# Mutating an antibody against a thioredoxin-like protein

The surface this antibody covered runs across a largely hydrophobic strand, a neighbouring helix, and loops rich in arginine, histidine and other polar residues, with a second helix at its edge. It belongs to a thioredoxin-like fold domain-containing protein from Gammaproteobacteria. All structures and binding effects here were computed, not measured.

Target sequence: MQVQLLVTHTDFCIHNLERELDNVGIQYQIDYIEDNPKQVNAYHIRHSPNIFIQGKLIFRYQPSPAELKILLEKESLYQG

Starting antibody Fv: VH: QVQLVQSGAEVKKPGASVKVSCKASGFTFTDEERHWVRQAPGQRLEWMGWIGLDYDFIIYDAKFQGRVTITRDTSASTAYMELSSLRSEDTAVYYCARQSEGYGEIDVWGQGTLVTVSS VL: DIVMTQSPDSLAVSLGERATINCKSSQSLYSPSFQKNFVAWYQQKPGQPPKLLIYWASNRESGVPDRFSGSGSGTDFTLTISSLQAEDVAVYYCKQHYDPNTFGGGTKVEIK

Numbering is sequential along each chain. Antibody residues carry a VH or VL label, and unlabelled residues belong to the target. A script chose the mutations, and each variant was built on, and compared with, the best design so far.

## VH E32P, VH G104Y and VL S31N

VH Glu32 had no steady partner, VH Gly104 grazed Tyr61, and VL Ser31 grazed Pro65. Replacing them was predicted to weaken binding. The model found no reliable pose, so contacts cannot explain why, though adding proline or removing glycine can reshape a loop.

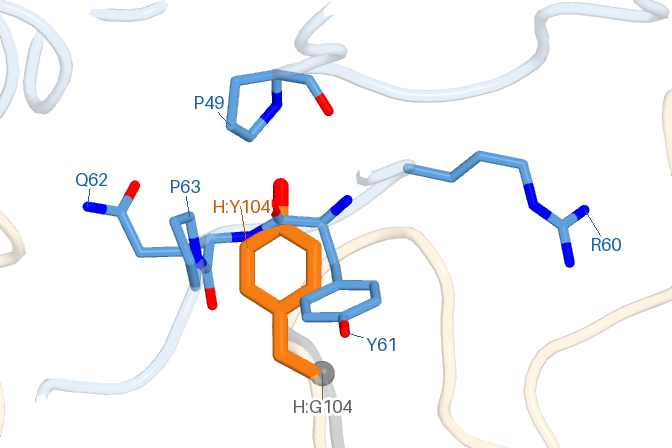
VH G104Y is overlaid on the earlier pose near Arg60, Tyr61 and Gln62, with the old residue gray, the new one orange and the target blue. The close-ups each come from a single predicted structure, whose polar contacts are dashed; the text counts only contacts that most of the models share.

## VH F57Y and VL F34Y

Both mutations added a hydroxyl to a ring. VH Phe57, in CDR-H2, lay against Ile58, Phe59, Ile70, Leu71 and Lys74, while VL Phe34, in CDR-L1, touched Leu17 and Gln62.

Predicted binding hardly changed, and neither was kept. The tyrosines hydrogen-bonded to Glu75 and Asn16 respectively, but packing against Phe59, Ile70 and Leu17 disappeared, perhaps cancelling the gain.

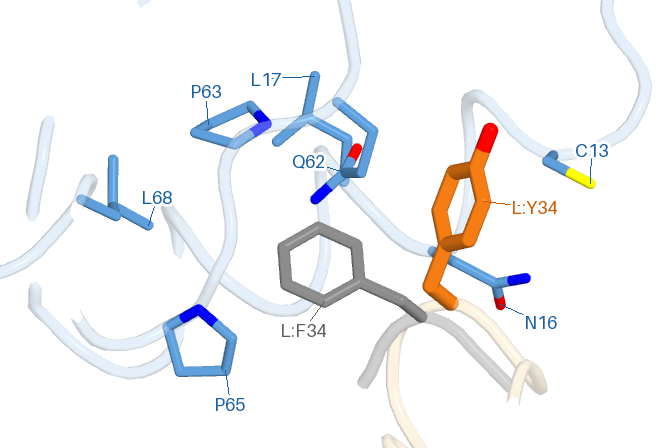
VL F34Y is shown with Asn16, Leu17 and Gln62.

## VH T28H, VH F29L and VH E101S

VH Thr28 and VH Phe29 rested on His44. In CDR-H3, VH Glu101 touched His47 and formed salt bridges with Arg46 and Arg60.

By the model, this variant was about as likely to bind, and it was set aside. VH His28 hydrogen-bonded to His44, VH Leu29 lost contact, and VH Ser101 hydrogen-bonded to His47. The new bonds may have offset the missing salt bridges.

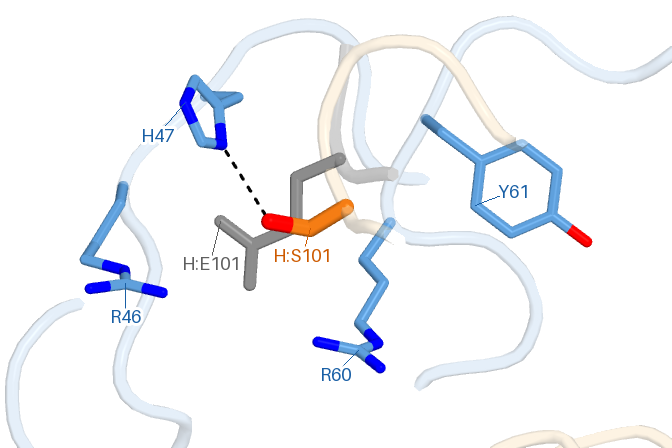
VH E101S sits among Arg46, His47 and Arg60.

## VH G102N, VL P32V and VL Y98W

VH Gly102 made backbone-to-backbone hydrogen bonds with Arg60 and Gln62. VL Tyr98, in CDR-L3, bonded similarly to Ala66 and leaned on Pro65, while VL Pro32 brushed Asn16.

The model judged the variant less likely to bind and could not place it confidently. Larger side chains may have disturbed those close backbone pairings.

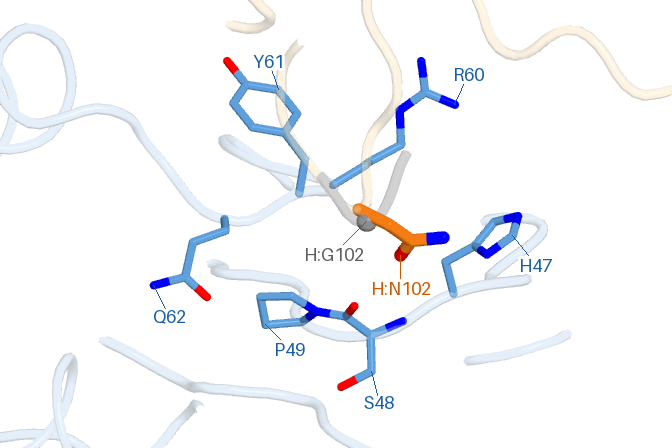
VH G102N is overlaid on the earlier pose beside His47, Arg60 and Gln62.

## VH G104R and VL Y98H

Arginine replaced the glycine near Tyr61, and histidine replaced the tyrosine at Pro65 and Ala66. The pair was predicted to weaken binding. With no dependable pose, the cause stayed unclear, although a smaller, more polar ring might cover proline less well.

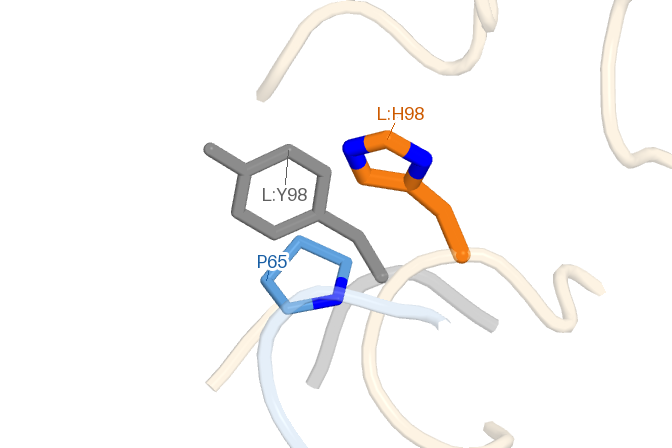
VL Y98H appears next to Pro65.

## VH D54S, VH F57V and VH G104I

VH Asp54 formed a salt bridge with Lys56, VH Phe57 covered the hydrophobic patch between strand and helix, and VH Gly104 skimmed Tyr61.

Modelled binding weakened, and no convincing pose emerged. Losing the charge, shrinking the aromatic side chain or stiffening CDR-H3 could each have contributed.

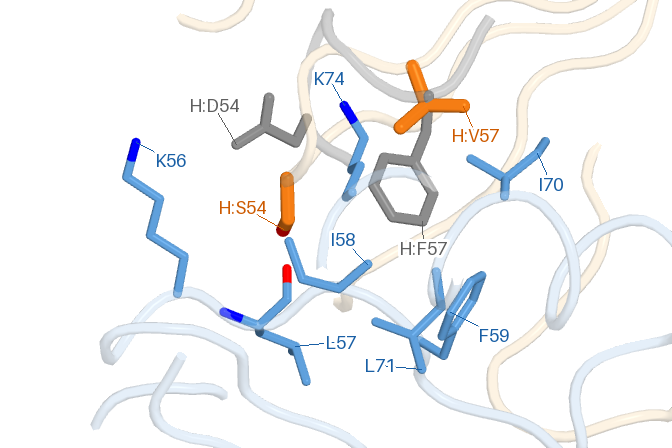
VH F57V and VH D54S are overlaid on the earlier pose near Lys56, Phe59, Ile70 and Leu71.

## VH F29Q and VH G102Y

These mutations removed the ring touching His44 and put one on the glycine bonded to Arg60 and Gln62. The result was less likely to bind, by the model. Its pose was uncertain, but tyrosine plausibly lacked room where the two backbones met.

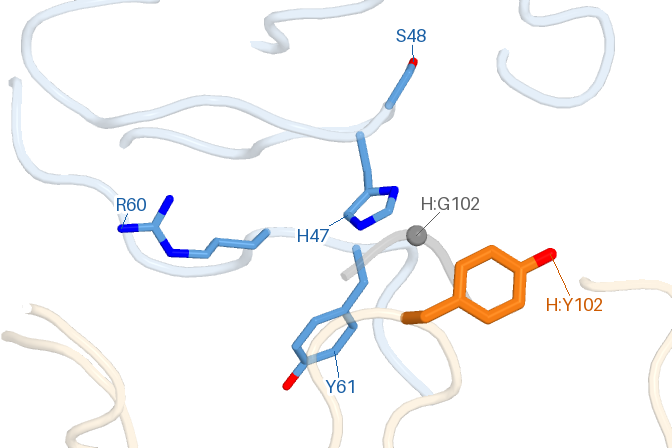
VH G102Y is drawn with His47, Ser48, Arg60 and Tyr61.

## VH E33Q, VH W50Y and VH Y103I

VH Glu33, in CDR-H1, only brushed Arg60 and Tyr61. VH Trp50 lay against Glu67, and VH Tyr103 grazed Tyr61.

Together the mutations were predicted to strengthen binding, and all were carried forward. VH Gln33 packed against Tyr61 and hydrogen-bonded to it, while VH Tyr50 added a hydrogen bond to Glu67. VH Ile103 remained marginal. The new polar contacts are a likely explanation, though no mutation was tested alone.

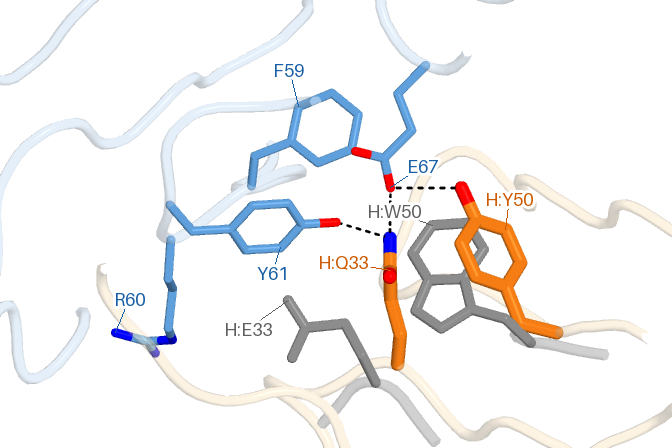
VH W50Y and VH E33Q are shown with Phe59, Arg60, Tyr61 and Glu67.

## VH Y50F, VL S33V and VL Y98L

Each mutation removed a hydroxyl. VH Tyr50 had hydrogen-bonded to Glu67 and VL Ser33 to Glu20, while VL Tyr98 met Pro65 and Ala66.

Binding became less likely in the model, which settled on no clear pose. Lost bonds to the glutamates, or the lost ring over Pro65, may have been responsible.

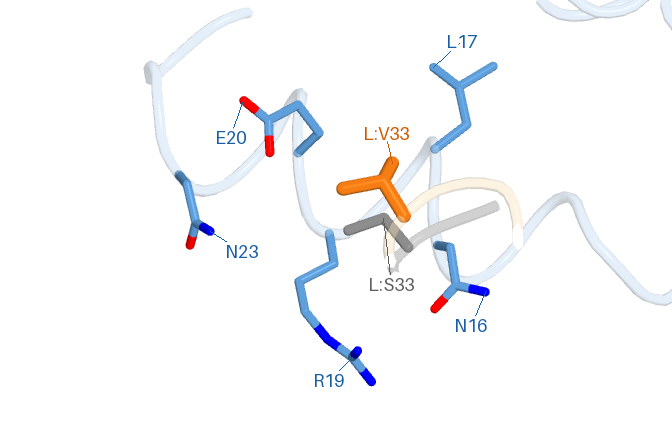
VL S33V lies near Asn16, Leu17 and Glu20.

## VH Q99I and VL F38Y

VH Gln99 touched and hydrogen-bonded to Tyr61, and VL Phe38 rested on Ser64 and Pro65.

This variant was more likely to bind, by the model, and became the best design so far. VH Ile99 kept the packing against Tyr61, and VL Tyr38 hydrogen-bonded to the Pro63 backbone, although VL Tyr98 lost its bond to Ala66. Hydrophobic cover for Tyr61, a hydroxyl within reach of the target backbone, or both may have helped.

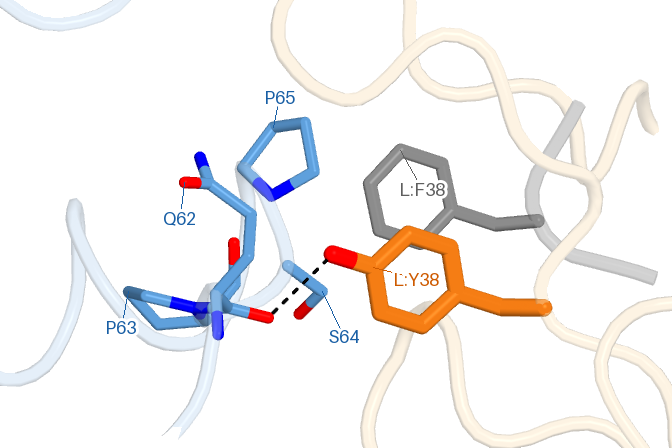
VL F38Y is shown beside Gln62, Pro63, Ser64 and Pro65.

## VH G102K and VL S33K

Lysines replaced VH Gly102, bonded to the Arg60 backbone, and VL Ser33, which now touched Asn16. Predicted binding weakened sharply.

VL Lys33 gained a salt bridge with Glu20, but VH Lys102 lost the backbone bond and merely grazed His47. The new charge pair apparently could not make up for disturbing CDR-H3.

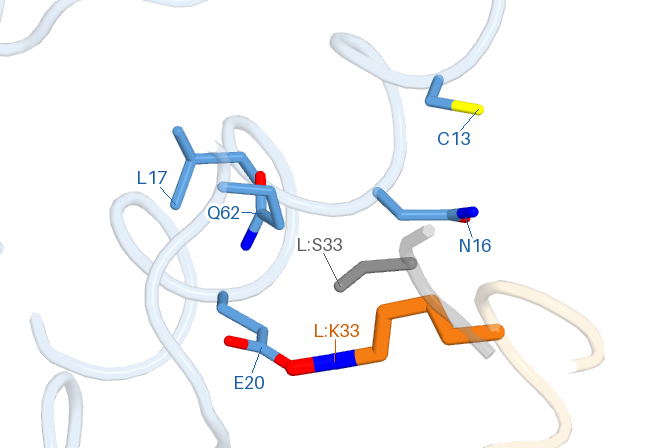
VL S33K appears with Asn16, Glu20 and Gln62.

## VH L53G, VH E101D and VL S33E

VH Leu53 lay along Leu57, Ile58 and Phe59. VH Glu101 paired with Arg46, and VL Ser33 touched Asn16.

The model saw little difference in binding, so the variant was not kept. VH Gly53 gave up most of its packing, VH Asp101 lacked the salt bridge, and VL Glu33 sat near the like-charged Glu20. New contacts elsewhere, including a backbone bond between VH Asp54 and the target's Leu57, may have compensated.

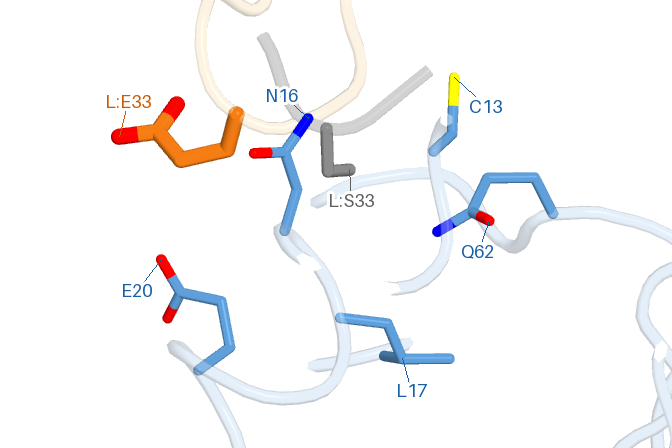
VL S33E is drawn near Asn16, Leu17 and Glu20.

## VH F57L, VH I99V and VH G102A

VH Phe57 covered Phe59, Ile70, Leu71 and Lys74, VH Ile99 met Tyr61, and VH Gly102 bonded to Arg60. By the model, the variant was far less likely to bind.

VH Leu57 no longer reached Leu71 or Lys74, VH Val99 scarcely met Tyr61, and VH Ala102 touched His47 without the backbone bond. Reduced packing and a displaced loop probably added up.

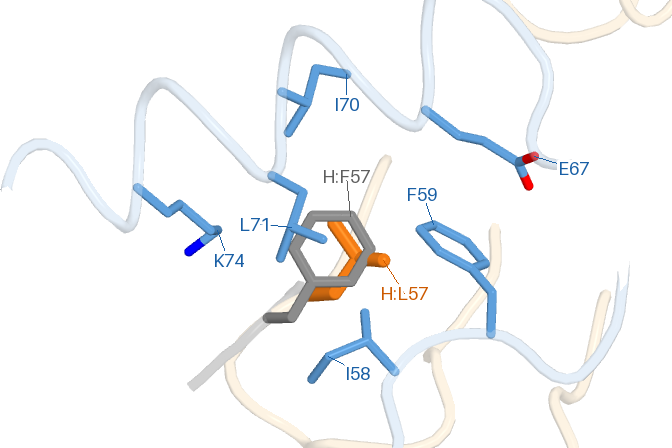
VH F57L is shown with Phe59, Ile70, Leu71 and Lys74.

## VH G102A, VL S33I and VL F34R

The glycine paired with Arg60 changed alongside VL Ser33, on Asn16, and VL Phe34, on Gln62. The combination was predicted to weaken binding greatly.

VL Ile33 packed more broadly and VL Arg34 formed a salt bridge with Asp11, yet VH Ala102 again lost the backbone bond. This suggests that even a methyl group was too much there.

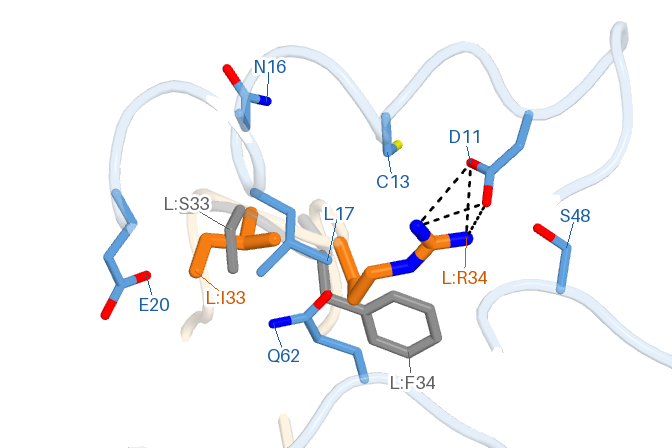
VL S33I and VL F34R appear among Asp11, Asn16, Glu20 and Gln62.

## VH F29Y and VH E101L

VH Phe29 touched His44, while VH Glu101 paired with Arg46 and lay against His47 and Arg60. The model rated binding less likely.

Both replacements kept their packing, but the salt bridge vanished. Since variants with serine or aspartate had tolerated that loss, the trouble may have been placing a hydrophobic side chain in such polar surroundings.

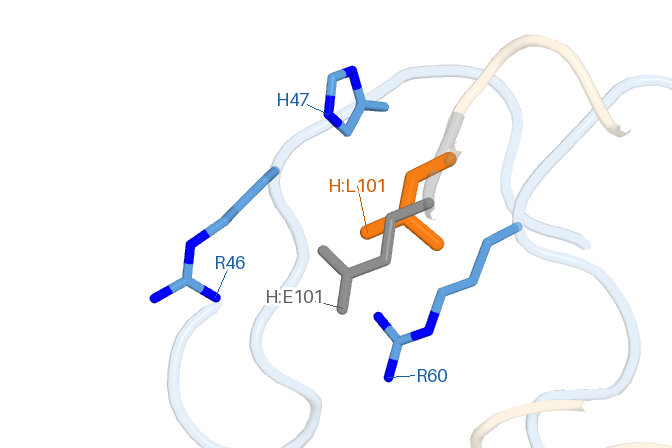
VH E101L is drawn with Arg46, His47 and Arg60.

## VL S31I and VL Y98F

VL Ser31 had no lasting contact, and VL Tyr98 rested on Pro65. Mutating them weakened predicted binding.

Both new side chains packed against Pro65, while VL Tyr38 lost its bond to Pro63. These contacts do not clearly explain the result.

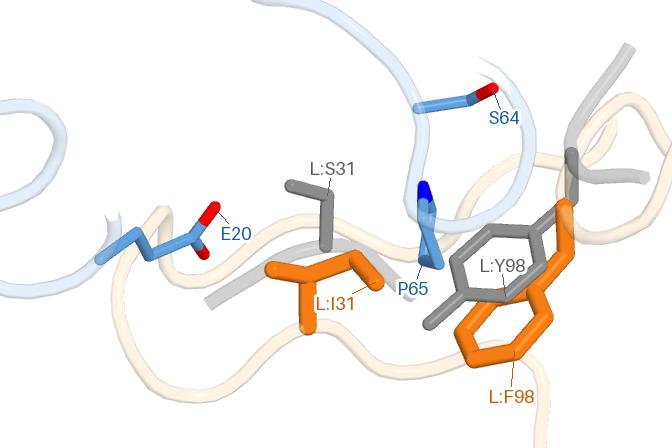
VL Y98F and VL S31I are shown with Glu20, Ser64 and Pro65.

## VH E101D, VL F34K and VL N59T

VH Glu101 formed the Arg46 salt bridge, VL Phe34 touched Gln62, and VL Asn59, in CDR-L2, had no steady partner. The mutations were predicted to strengthen binding and were kept.

VH Asp101 held the salt bridge this time, and VL Lys34 still touched Gln62. Elsewhere, VH Tyr55 gained a hydrogen bond to Glu75 and VL Tyr38 lost its bond to Pro63. The interface may have settled differently, but the contacts single out no cause.

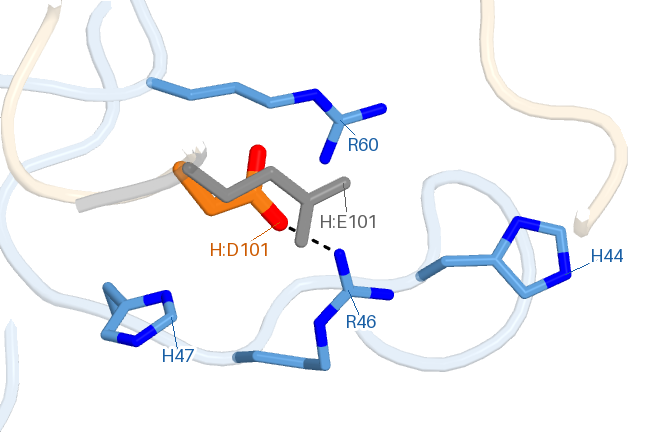
VH E101D sits near His44, Arg46, His47 and Arg60.

## VH Q33K, VH D101I and VH G102Y

VH Gln33 hydrogen-bonded to Tyr61, VH Asp101 paired with Arg46, and VH Gly102 bonded to Arg60. The variant was much less likely to bind, by the model, and had no trustworthy pose. It probably disrupted several polar anchors at once.

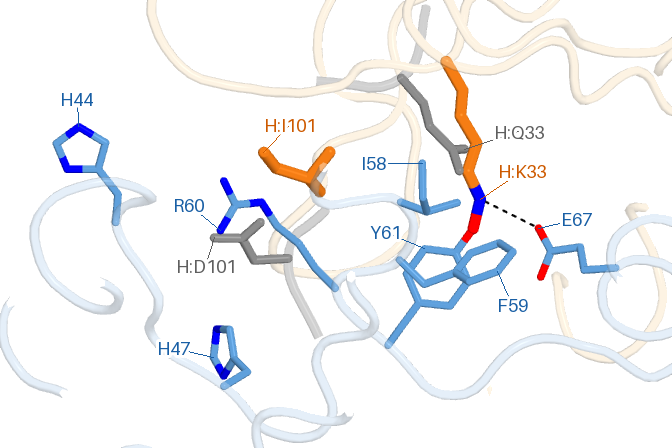
VH Q33K and VH D101I appear with His47, Arg60 and Tyr61.

## The final design

The overall best design carried E33Q, W50Y, Q99I, E101D and Y103I in VH, with F34K, F38Y and N59T in VL. By the model, it was far more likely to bind than the starting antibody, and its interface was predicted with moderate confidence.

Final sequence: VH: QVQLVQSGAEVKKPGASVKVSCKASGFTFTDEQRHWVRQAPGQRLEWMGYIGLDYDFIIYDAKFQGRVTITRDTSASTAYMELSSLRSEDTAVYYCARISDGIGEIDVWGQGTLVTVSS VL: DIVMTQSPDSLAVSLGERATINCKSSQSLYSPSKQKNYVAWYQQKPGQPPKLLIYWASTRESGVPDRFSGSGSGTDFTLTISSLQAEDVAVYYCKQHYDPNTFGGGTKVEIK

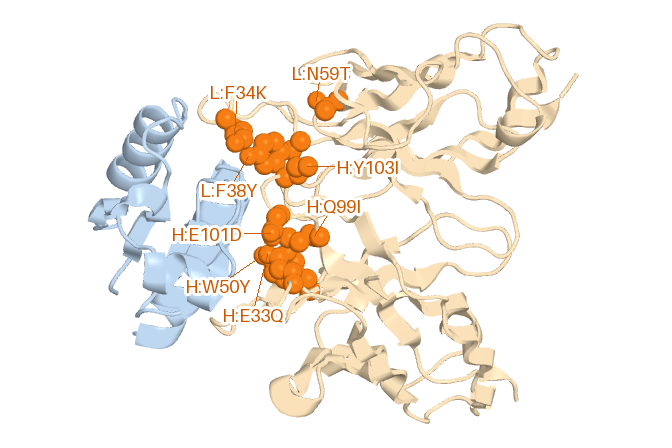
The final complex shows the target in pale blue and the binder in pale orange, with mutated side chains as orange spheres.

## What this target wants from a binder

Because mutations came in groups, these preferences are inferences. At the loop containing Arg60 and Tyr61, the predictions favored VH Gly102 for backbone pairing, with hydrogen-bonding VH Gln33 and hydrophobic VH Ile99 against the tyrosine. Beside Arg46 and His47, they favored a polar residue, with acidic VH Asp101 in the best design.

Along the strand and neighbouring helix, they favored a large aromatic such as VH Phe57, supported by VH Leu53, backbone bonds from VH Asp54 and VH Tyr55, and a VH Tyr50 hydroxyl for Glu67. VL Tyr38 and VL Tyr98 suited the stretch from Gln62 to Ala66, while small, polar VL Ser33 met Asn16 and Glu20.

The predictions argued against replacing VH Gly102, VH Gly104 or VL Tyr98, shrinking VH Phe57, or making VH position 101 hydrophobic. Every variant containing such a change was less likely to bind in the model, even when it gained a salt bridge elsewhere.